# Designing a nanobody against the Bacteroidota acetyl-CoA carboxylase biotin carboxyl carrier protein subunit

Target sequence: MATLGIGAGAGAVVPELKAPMPGMVLNLLVEPGQEVAKGDPVIVLEAMKMENVIKAPGDARVKALNVATGTAVEKGHLLITFEAR

Starting nanobody, numbered sequentially along the chain: QVQLVESGGGLVQPGGSLRLSCAASGSISGIYIMGWYRQAPGKQRELVAHINSRGNPNYADSVKGRFTISRDNAKNTVYLQMNSLKPEDTAVYYCNEKRYSPSSSDYYGPLVSTSWGQGTQVTVSS

Folding the sequences together gives this model.
Amino acid sequence: MATLGIGAGAGAVVPELKAPMPGMVLNLLVEPGQEVAKGDPVIVLEAMKMENVIKAPGDARVKALNVATGTAVEKGHLLITFEAR
Amino acid sequence: QVQLVESGGGLVQPGGSLRLSCAASGSISGIYIMGWYRQAPGKQRELVAHINSRGNPNYADSVKGRFTISRDNAKNTVYLQMNSLKPEDTAVYYCNEKRYSPSSSDYYGPLVSTSWGQGTQVTVSS
Repeated sequence: MATLGIGAGAGAVVPELKAPMPGMVLNLLVEPGQEVAKGDPVIVLEAMKMENVIKAPGDARVKALNVATGTAVEKGHLLITFEAR
Repeated sequence: QVQLVESGGGLVQPGGSLRLSCAASGSISGIYIMGWYRQAPGKQRELVAHINSRGNPNYADSVKGRFTISRDNAKNTVYLQMNSLKPEDTAVYYCNEKRYSPSSSDYYGPLVSTSWGQGTQVTVSS
């Protein structure tokens, strides 16, 4: 089924967040069922010997966390699956 | 430049409850995480719970369902409600704040600074 976004200002739901760089997951900052807005901190990744917070790509509700603390990821590795809020 | 003042530790029997507070002074803005770590004698400091600048919490498996982290933005204070306490929860509890760059890109931001409190002792003993 095609899912329409929540109003024009909310935009279309981005279905997933993928790792923007290789690294190791240090912290999960959200849990399934929680709502996020674009730009919200959701994961901390150690990349290039630095901690980086990874930001939510859009307004959504967390459906699933596809990684755990300690997971090594490559660029493009699935981190979070989202659903409409 | 952010100072963290913890309170609420003490001695409690197994099954009891305590509420820890961490008041932050100084400037707090942008993307940040506040939370609690603990360190028992002879062990490494471990994450207990944290709450991000949006108010989303996350918990260590060992405390899920027993501990609740919350935030009062007006007071710049984070609380840890600890219920159903066990002897294994005995430790020094440290408040932590980490701040991340808000503007480095739309997708991620590096750690800029971190601060620690001095710690508060929690002892769970029969």

All structures and binding changes here are computed predictions, not measurements.

## The CDR loops and the target's Glu51–Lys55 strand

Trial 1. What do p.Ser101His, p.Asp106His and p.Leu111Arg do in the binder's CDR3?

Result: Predicted binding is greatly reduced, and the starting design stays. Binder Leu111 originally rests against target Glu51 and pairs with its backbone, while Ser101 and Asp106 only graze target Lys55. The variant cannot be placed reliably, so its contacts offer no explanation.

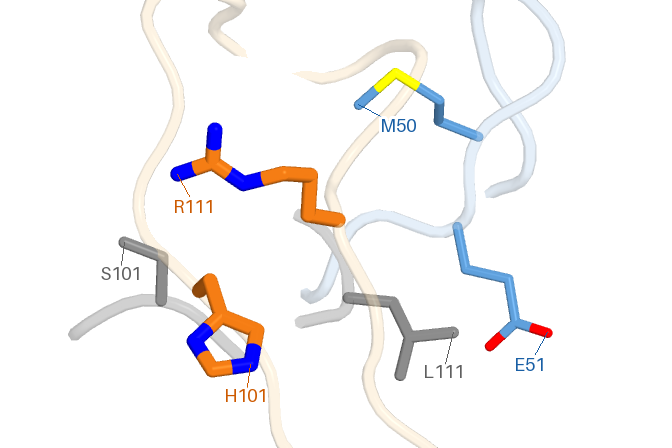
Substitutions p.Leu111Arg and p.Ser101His overlaid on the earlier pose, with old side chains gray, new ones orange and target Met50 and Glu51 blue. Here and below, any dashes link polar atoms that lie close in one sampled model; the text goes by what most predictions agree on, which may be fewer bonds.

Trial 2. How does p.Ile31Leu in CDR1 fare with p.Pro102Asp in CDR3?

Result: The pair comes out ahead in the prediction and is kept. Binder residue 31 still touches target Pro41 but trades Lys55 for the nonpolar Val53. Binder Asp102 retains a backbone hydrogen bond to target Lys55 and adds a salt bridge. Either match could explain the gain.

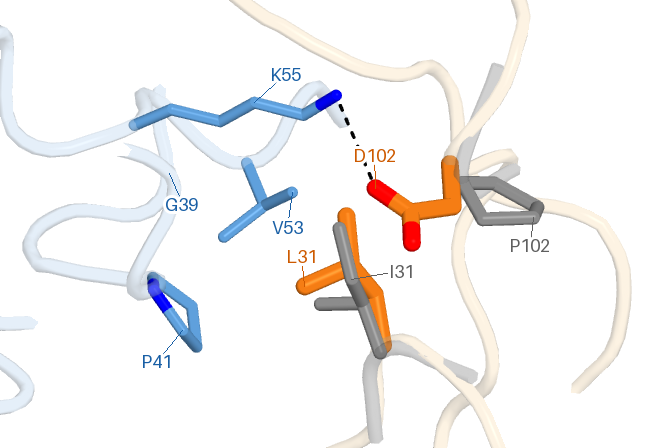
Substitutions p.Ile31Leu and p.Pro102Asp with target Pro41, Val53 and Lys55.

Trial 3. What follows from p.Asn56Arg and p.Asn58Gly in CDR2, plus p.Leu111Ile?

Result: The calculation favors the set, and all three carry forward. Both CDR2 positions give up their contacts with the target's Leu28–Gln34 stretch, while the branched Ile111 adds packing against target Val53. The binder shifts, bringing its Ile33 onto target Pro41 and its framework Tyr37 and Leu47 against target Asn27. This new seating may outweigh the losses.

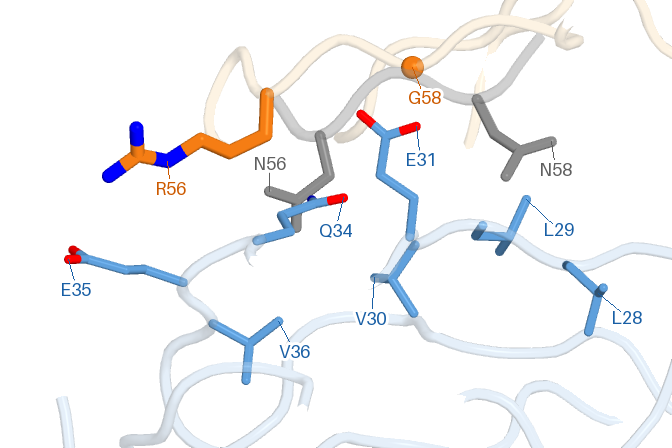
Substitutions p.Asn56Arg and p.Asn58Gly with target Leu28, Leu29, Val30 and Gln34.

## CDR3 and the patch around target Pro20

Trial 4. What happens with p.Tyr108Pro and p.Gly109Glu?

Result: This variant is expected to be a weaker binder and is dropped. Binder Pro108 still meets target Pro20, Met21 and Ile54, and Glu109 gains a salt bridge to target Lys55. However, binder Tyr107 loses its backbone bond to that lysine, suggesting that the loop's strand pairing is disturbed.

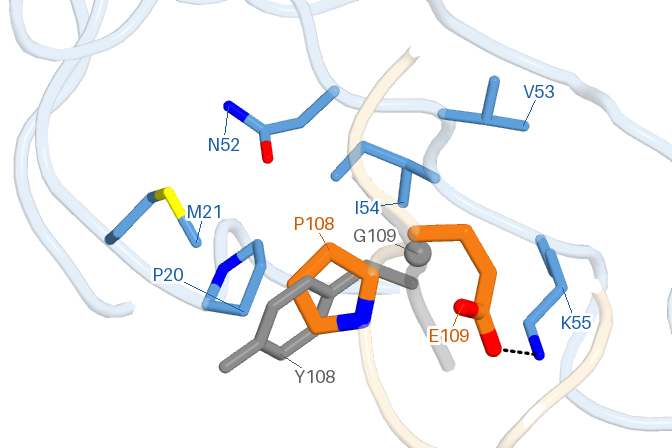
Substitutions p.Tyr108Pro and p.Gly109Glu with target Pro20, Met21, Ile54 and Lys55.

Trial 5. How do p.Tyr108Trp, p.Pro110Asp and p.Ile111Leu compare with the best design so far?

Result: They fall far behind in the prediction and are discarded. Binder Trp108 covers the same patch and Asp110 makes little contact, but Leu111 lets go of target Val53. Binder Ile33 and Tyr37 also lose target Pro41 and Asn27. A bulkier ring or the loss of proline's rigidity may alter the fit.

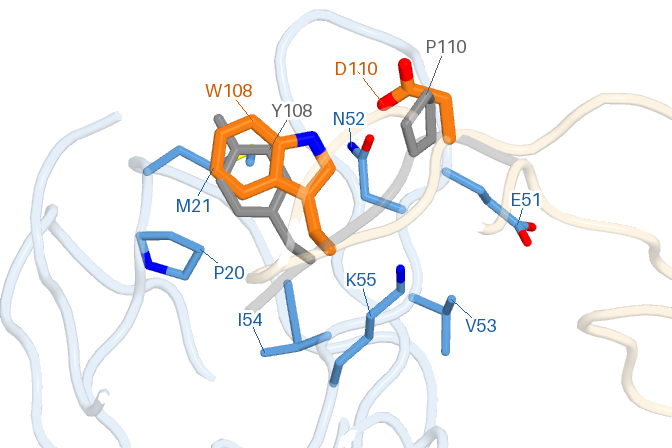
Substitutions p.Tyr108Trp and p.Pro110Asp with target Pro20, Met21, Asn52 and Ile54.

Trial 6. What is the effect of p.His50Gln in CDR2 with p.Tyr107Arg?

Result: Predicted binding is reduced, so neither is kept. Binder Gln50 preserves the contact with target Leu29. Arg107 keeps the backbone bond to target Lys55 but lies against target Pro20 instead of Pro57. Aromatic rings pack well on proline, so losing that pairing may be the cost.

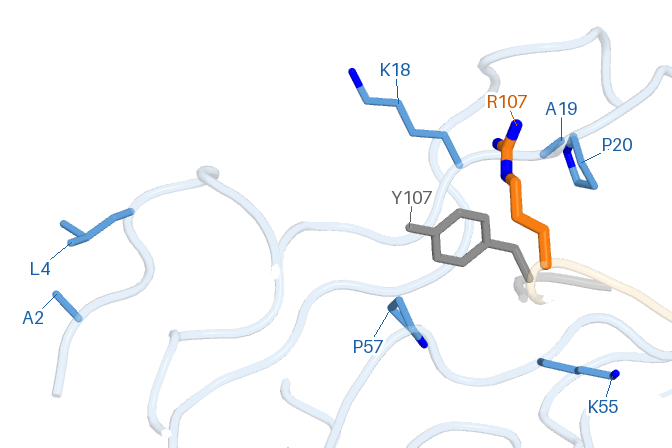
Substitution p.Tyr107Arg with target Pro20, Lys55 and Pro57.

Trial 7. What about p.Asp106Pro, p.Tyr108Ser and p.Ile111Thr?

Result: The calculation strongly disfavors them, and they are set aside. Binder Ser108 reaches target Ile54 but no longer Pro20 or Met21, and Thr111 retains only its backbone bond. Binder residue 106 makes little contact either way. The smaller, polar side chains probably sacrifice useful nonpolar packing.

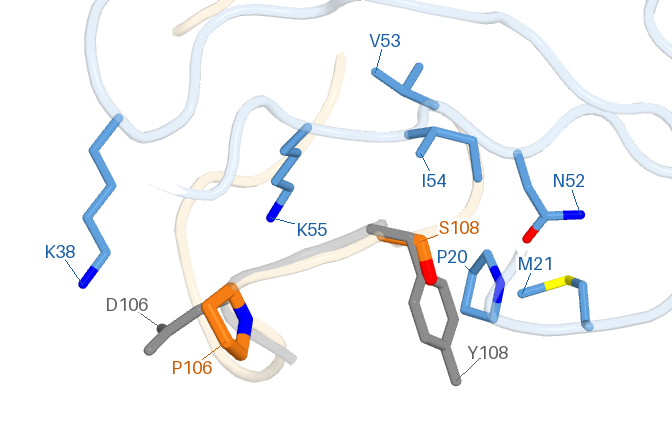
Substitutions p.Tyr108Ser and p.Asp106Pro with target Pro20, Met21, Lys38 and Ile54.

## The surface around target Pro41 and Val53

Trial 8. How does the design respond to p.Ile33His in CDR1 and p.Asp102Gln?

Result: A much weaker binder is expected, and both are rejected. Binder His33 touches target Leu29 but not Pro41, while neutral Gln102 gives up the salt bridge to target Lys55. The framework's contacts with target Asn27 also vanish. Any of these losses could contribute.

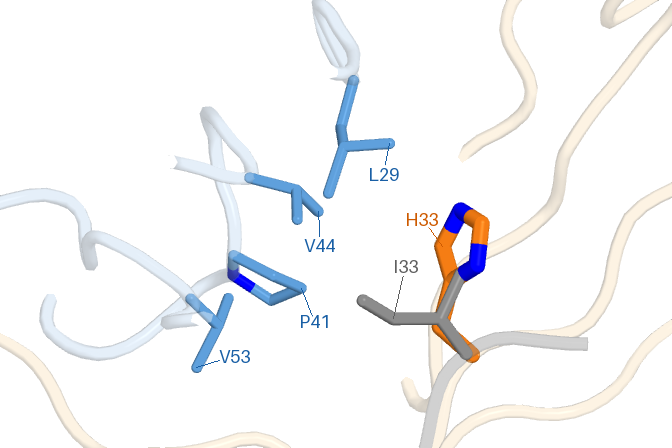
Substitution p.Ile33His with target Leu29, Pro41, Val44 and Val53.

Trial 9. What do p.Tyr100Trp and p.Gly109Ser do in CDR3?

Result: Predicted binding is improved, and both join the best design so far. Binder Trp100 lies on target Pro41 and Val53, without tyrosine's contact to Lys55. Binder Ser109 hydrogen-bonds to that lysine and keeps the backbone pairing with target Val53. The broader ring, the added hydroxyl or both may be responsible.

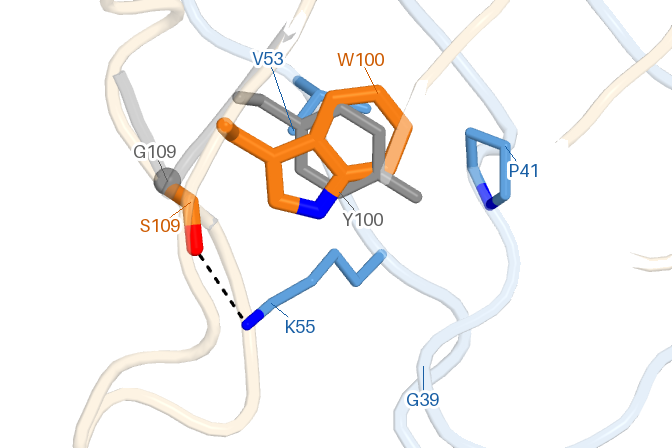
Substitutions p.Tyr100Trp and p.Gly109Ser with target Pro41, Val53 and Lys55.

Trial 10. How do p.Ile33Arg, p.Tyr108Phe and p.Ile111Val fare together?

Result: The set is computed to be highly unfavorable and is dropped. Charged Arg33 leaves the target's nonpolar Leu29 and Pro41, Phe108 loses target Asn52, and the shorter Val111 keeps only its backbone bond. The binder also shifts. Reduced packing at several sites is a likely cause.

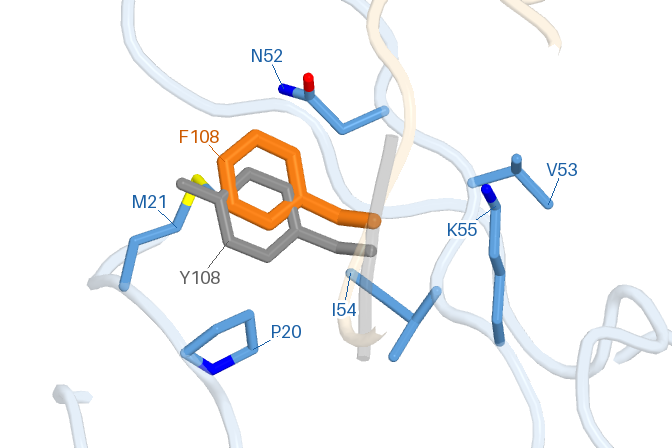
Substitution p.Tyr108Phe with target Pro20, Met21, Asn52 and Ile54.

## Target Lys38, the paired strand and their neighbors

Trial 11. What comes of p.His50Asp, p.Asp106Tyr and p.Thr114Asn?

Result: Predicted binding drops sharply, and none is retained. Binder Asp50 and Asn114 gain hydrogen bonds to target Asn27 and Glu51, respectively. Yet residue 50 stops packing against target Leu29, and Tyr106 merely leans on target Lys38, where aspartate now forms a salt bridge in the best design so far. Binder Ile33 also loses target Pro41. The new bonds apparently cannot compensate.

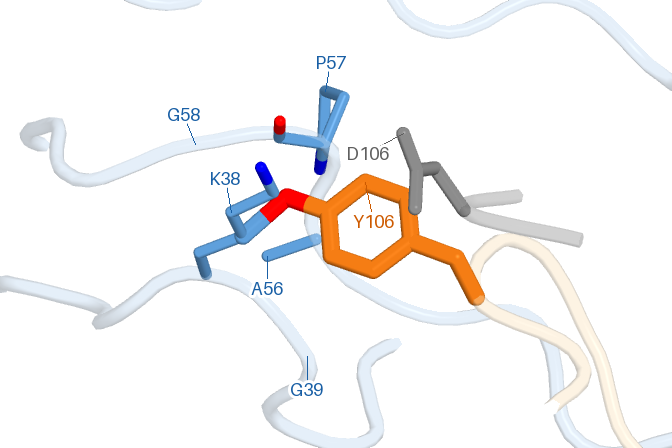
Substitution p.Asp106Tyr with target Lys38, Ala56 and Pro57.

Trial 12. What changes with p.Ile33Met, p.Asp102Pro and p.Ser109Asp?

Result: The variant comes out far behind in the prediction and is discarded. Binder Asp109 forms a salt bridge with target Lys55, but Met33 misses target Pro41 and Pro102 has no lasting contact. Binder Asp106 loses its bridge to target Lys38. These losses seem to outweigh the new charge pair.

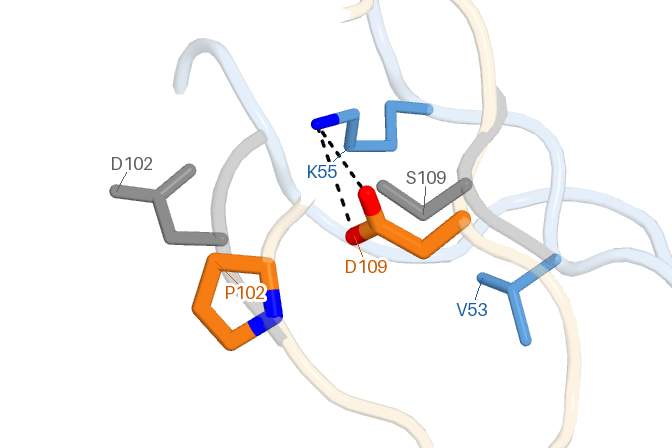
Substitutions p.Ser109Asp and p.Asp102Pro with target Val53 and Lys55.

Trial 13. Where do p.Arg56Asn, p.Ile111Leu and p.Val112Thr leave the design?

Result: Predicted binding is essentially unchanged, and the best design so far stays. Binder residues 56 and 112 have little or no contact in either form. Leu111 keeps its packing and backbone bond with target Glu51 but loses Val44, Asn52 and Val53, suggesting that isoleucine's extra contacts are dispensable here.

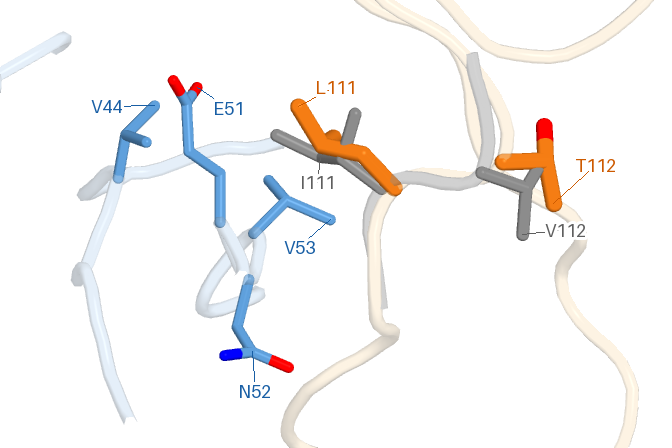
Substitutions p.Ile111Leu and p.Val112Thr with target Val44, Glu51, Asn52 and Val53.

Trial 14. What is the effect of p.Ser103Asp with p.Ser109Val?

Result: The calculation disfavors the pair, which is not kept. Binder residue 103 only brushes target Lys55, before and after. Val109 preserves the backbone pairing but has no hydroxyl to offer that lysine. This may explain the decline, along with binder Ser105 and Asp106 losing their respective bonds to target Lys55 and Lys38.

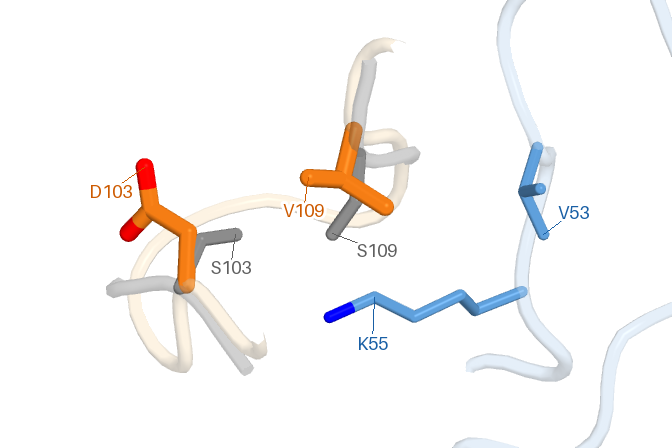
Substitutions p.Ser109Val and p.Ser103Asp with target Val53 and Lys55.

Trial 15. How do p.Ile33Glu and p.Asp106Asn perform?

Result: They are computed to be very unfavorable and are rejected. Binder Glu33 brings a charge beside target Leu29 and loses Pro41, while neutral Asn106 cannot form the salt bridge to target Lys38. Both packing and charge pairing probably suffer.

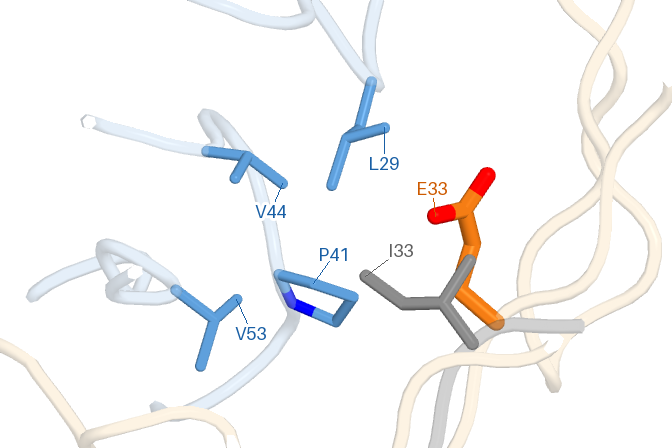
Substitution p.Ile33Glu with target Leu29, Pro41, Val44 and Val53.

Trial 16. What happens with p.Tyr107Ser and p.Ser109Asn?

Result: A weaker binder is expected, so neither carries forward. Both backbone bonds survive, and binder Asn109 still hydrogen-bonds to target Lys55. The cost more plausibly comes from Ser107 falling short of target Pro57, or from binder Asp106 losing its bridge to target Lys38.

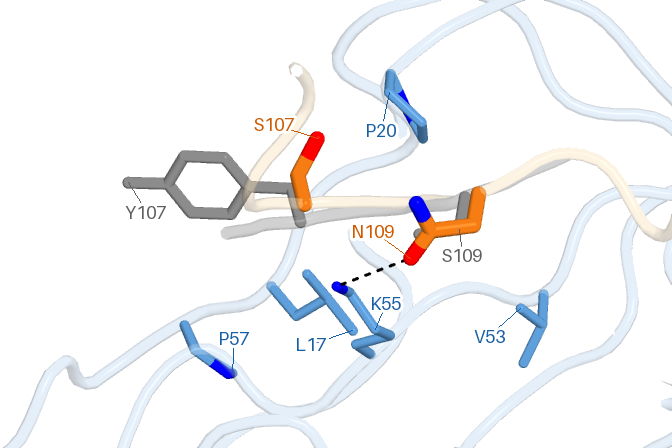
Substitutions p.Tyr107Ser and p.Ser109Asn with target Val53, Lys55 and Pro57.

## The whole interface

The overall best design comes from trial 9 and is predicted to bind far better than the start. It carries p.Ile31Leu, p.Asn56Arg, p.Asn58Gly, p.Tyr100Trp, p.Pro102Asp, p.Gly109Ser and p.Leu111Ile, and its interface is modelled with confidence.

Final sequence: QVQLVESGGGLVQPGGSLRLSCAASGSISGLYIMGWYRQAPGKQRELVAHINSRGRPGYADSVKGRFTISRDNAKNTVYLQMNSLKPEDTAVYYCNEKRWSDSSSDYYSPIVSTSWGQGTQVTVSS

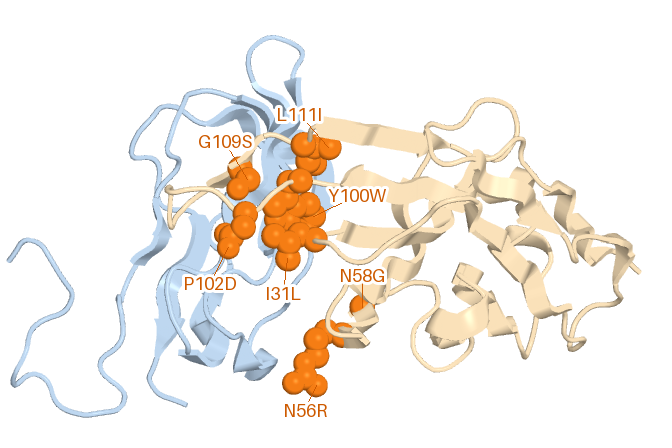
The final complex, with the target pale blue, the binder pale orange and side chains that differ from the start as orange spheres.

Because substitutions are always tried in groups, preferences at single positions are inferences. The predictions favor a CDR3 whose backbone at 107, 109 and 111 pairs with target Lys55, Val53 and Glu51. Along it, they favor tyrosine at 107 for target Pro57, tyrosine at 108 for target Pro20, Met21 and Ile54, a small hydrogen-bonding serine at 109, and isoleucine or leucine at 111.

They also favor nonpolar cover for target Leu29, Pro41 and Val53, supplied by binder Ile33 and Trp100, with the ring of His50 alongside. Around this core, binder Arg54, Lys64, Lys98 and Asp106 form modelled salt bridges with target Asp40, Glu31, Glu51 and Lys38, respectively.

The predictions argue against replacing binder Ile33, His50, Tyr107 or Tyr108, removing the charge at 106, or shrinking residue 111. They also discourage gaining a salt bridge or hydrogen bond at the expense of the packing around target Pro41 or the CDR3 backbone pairing.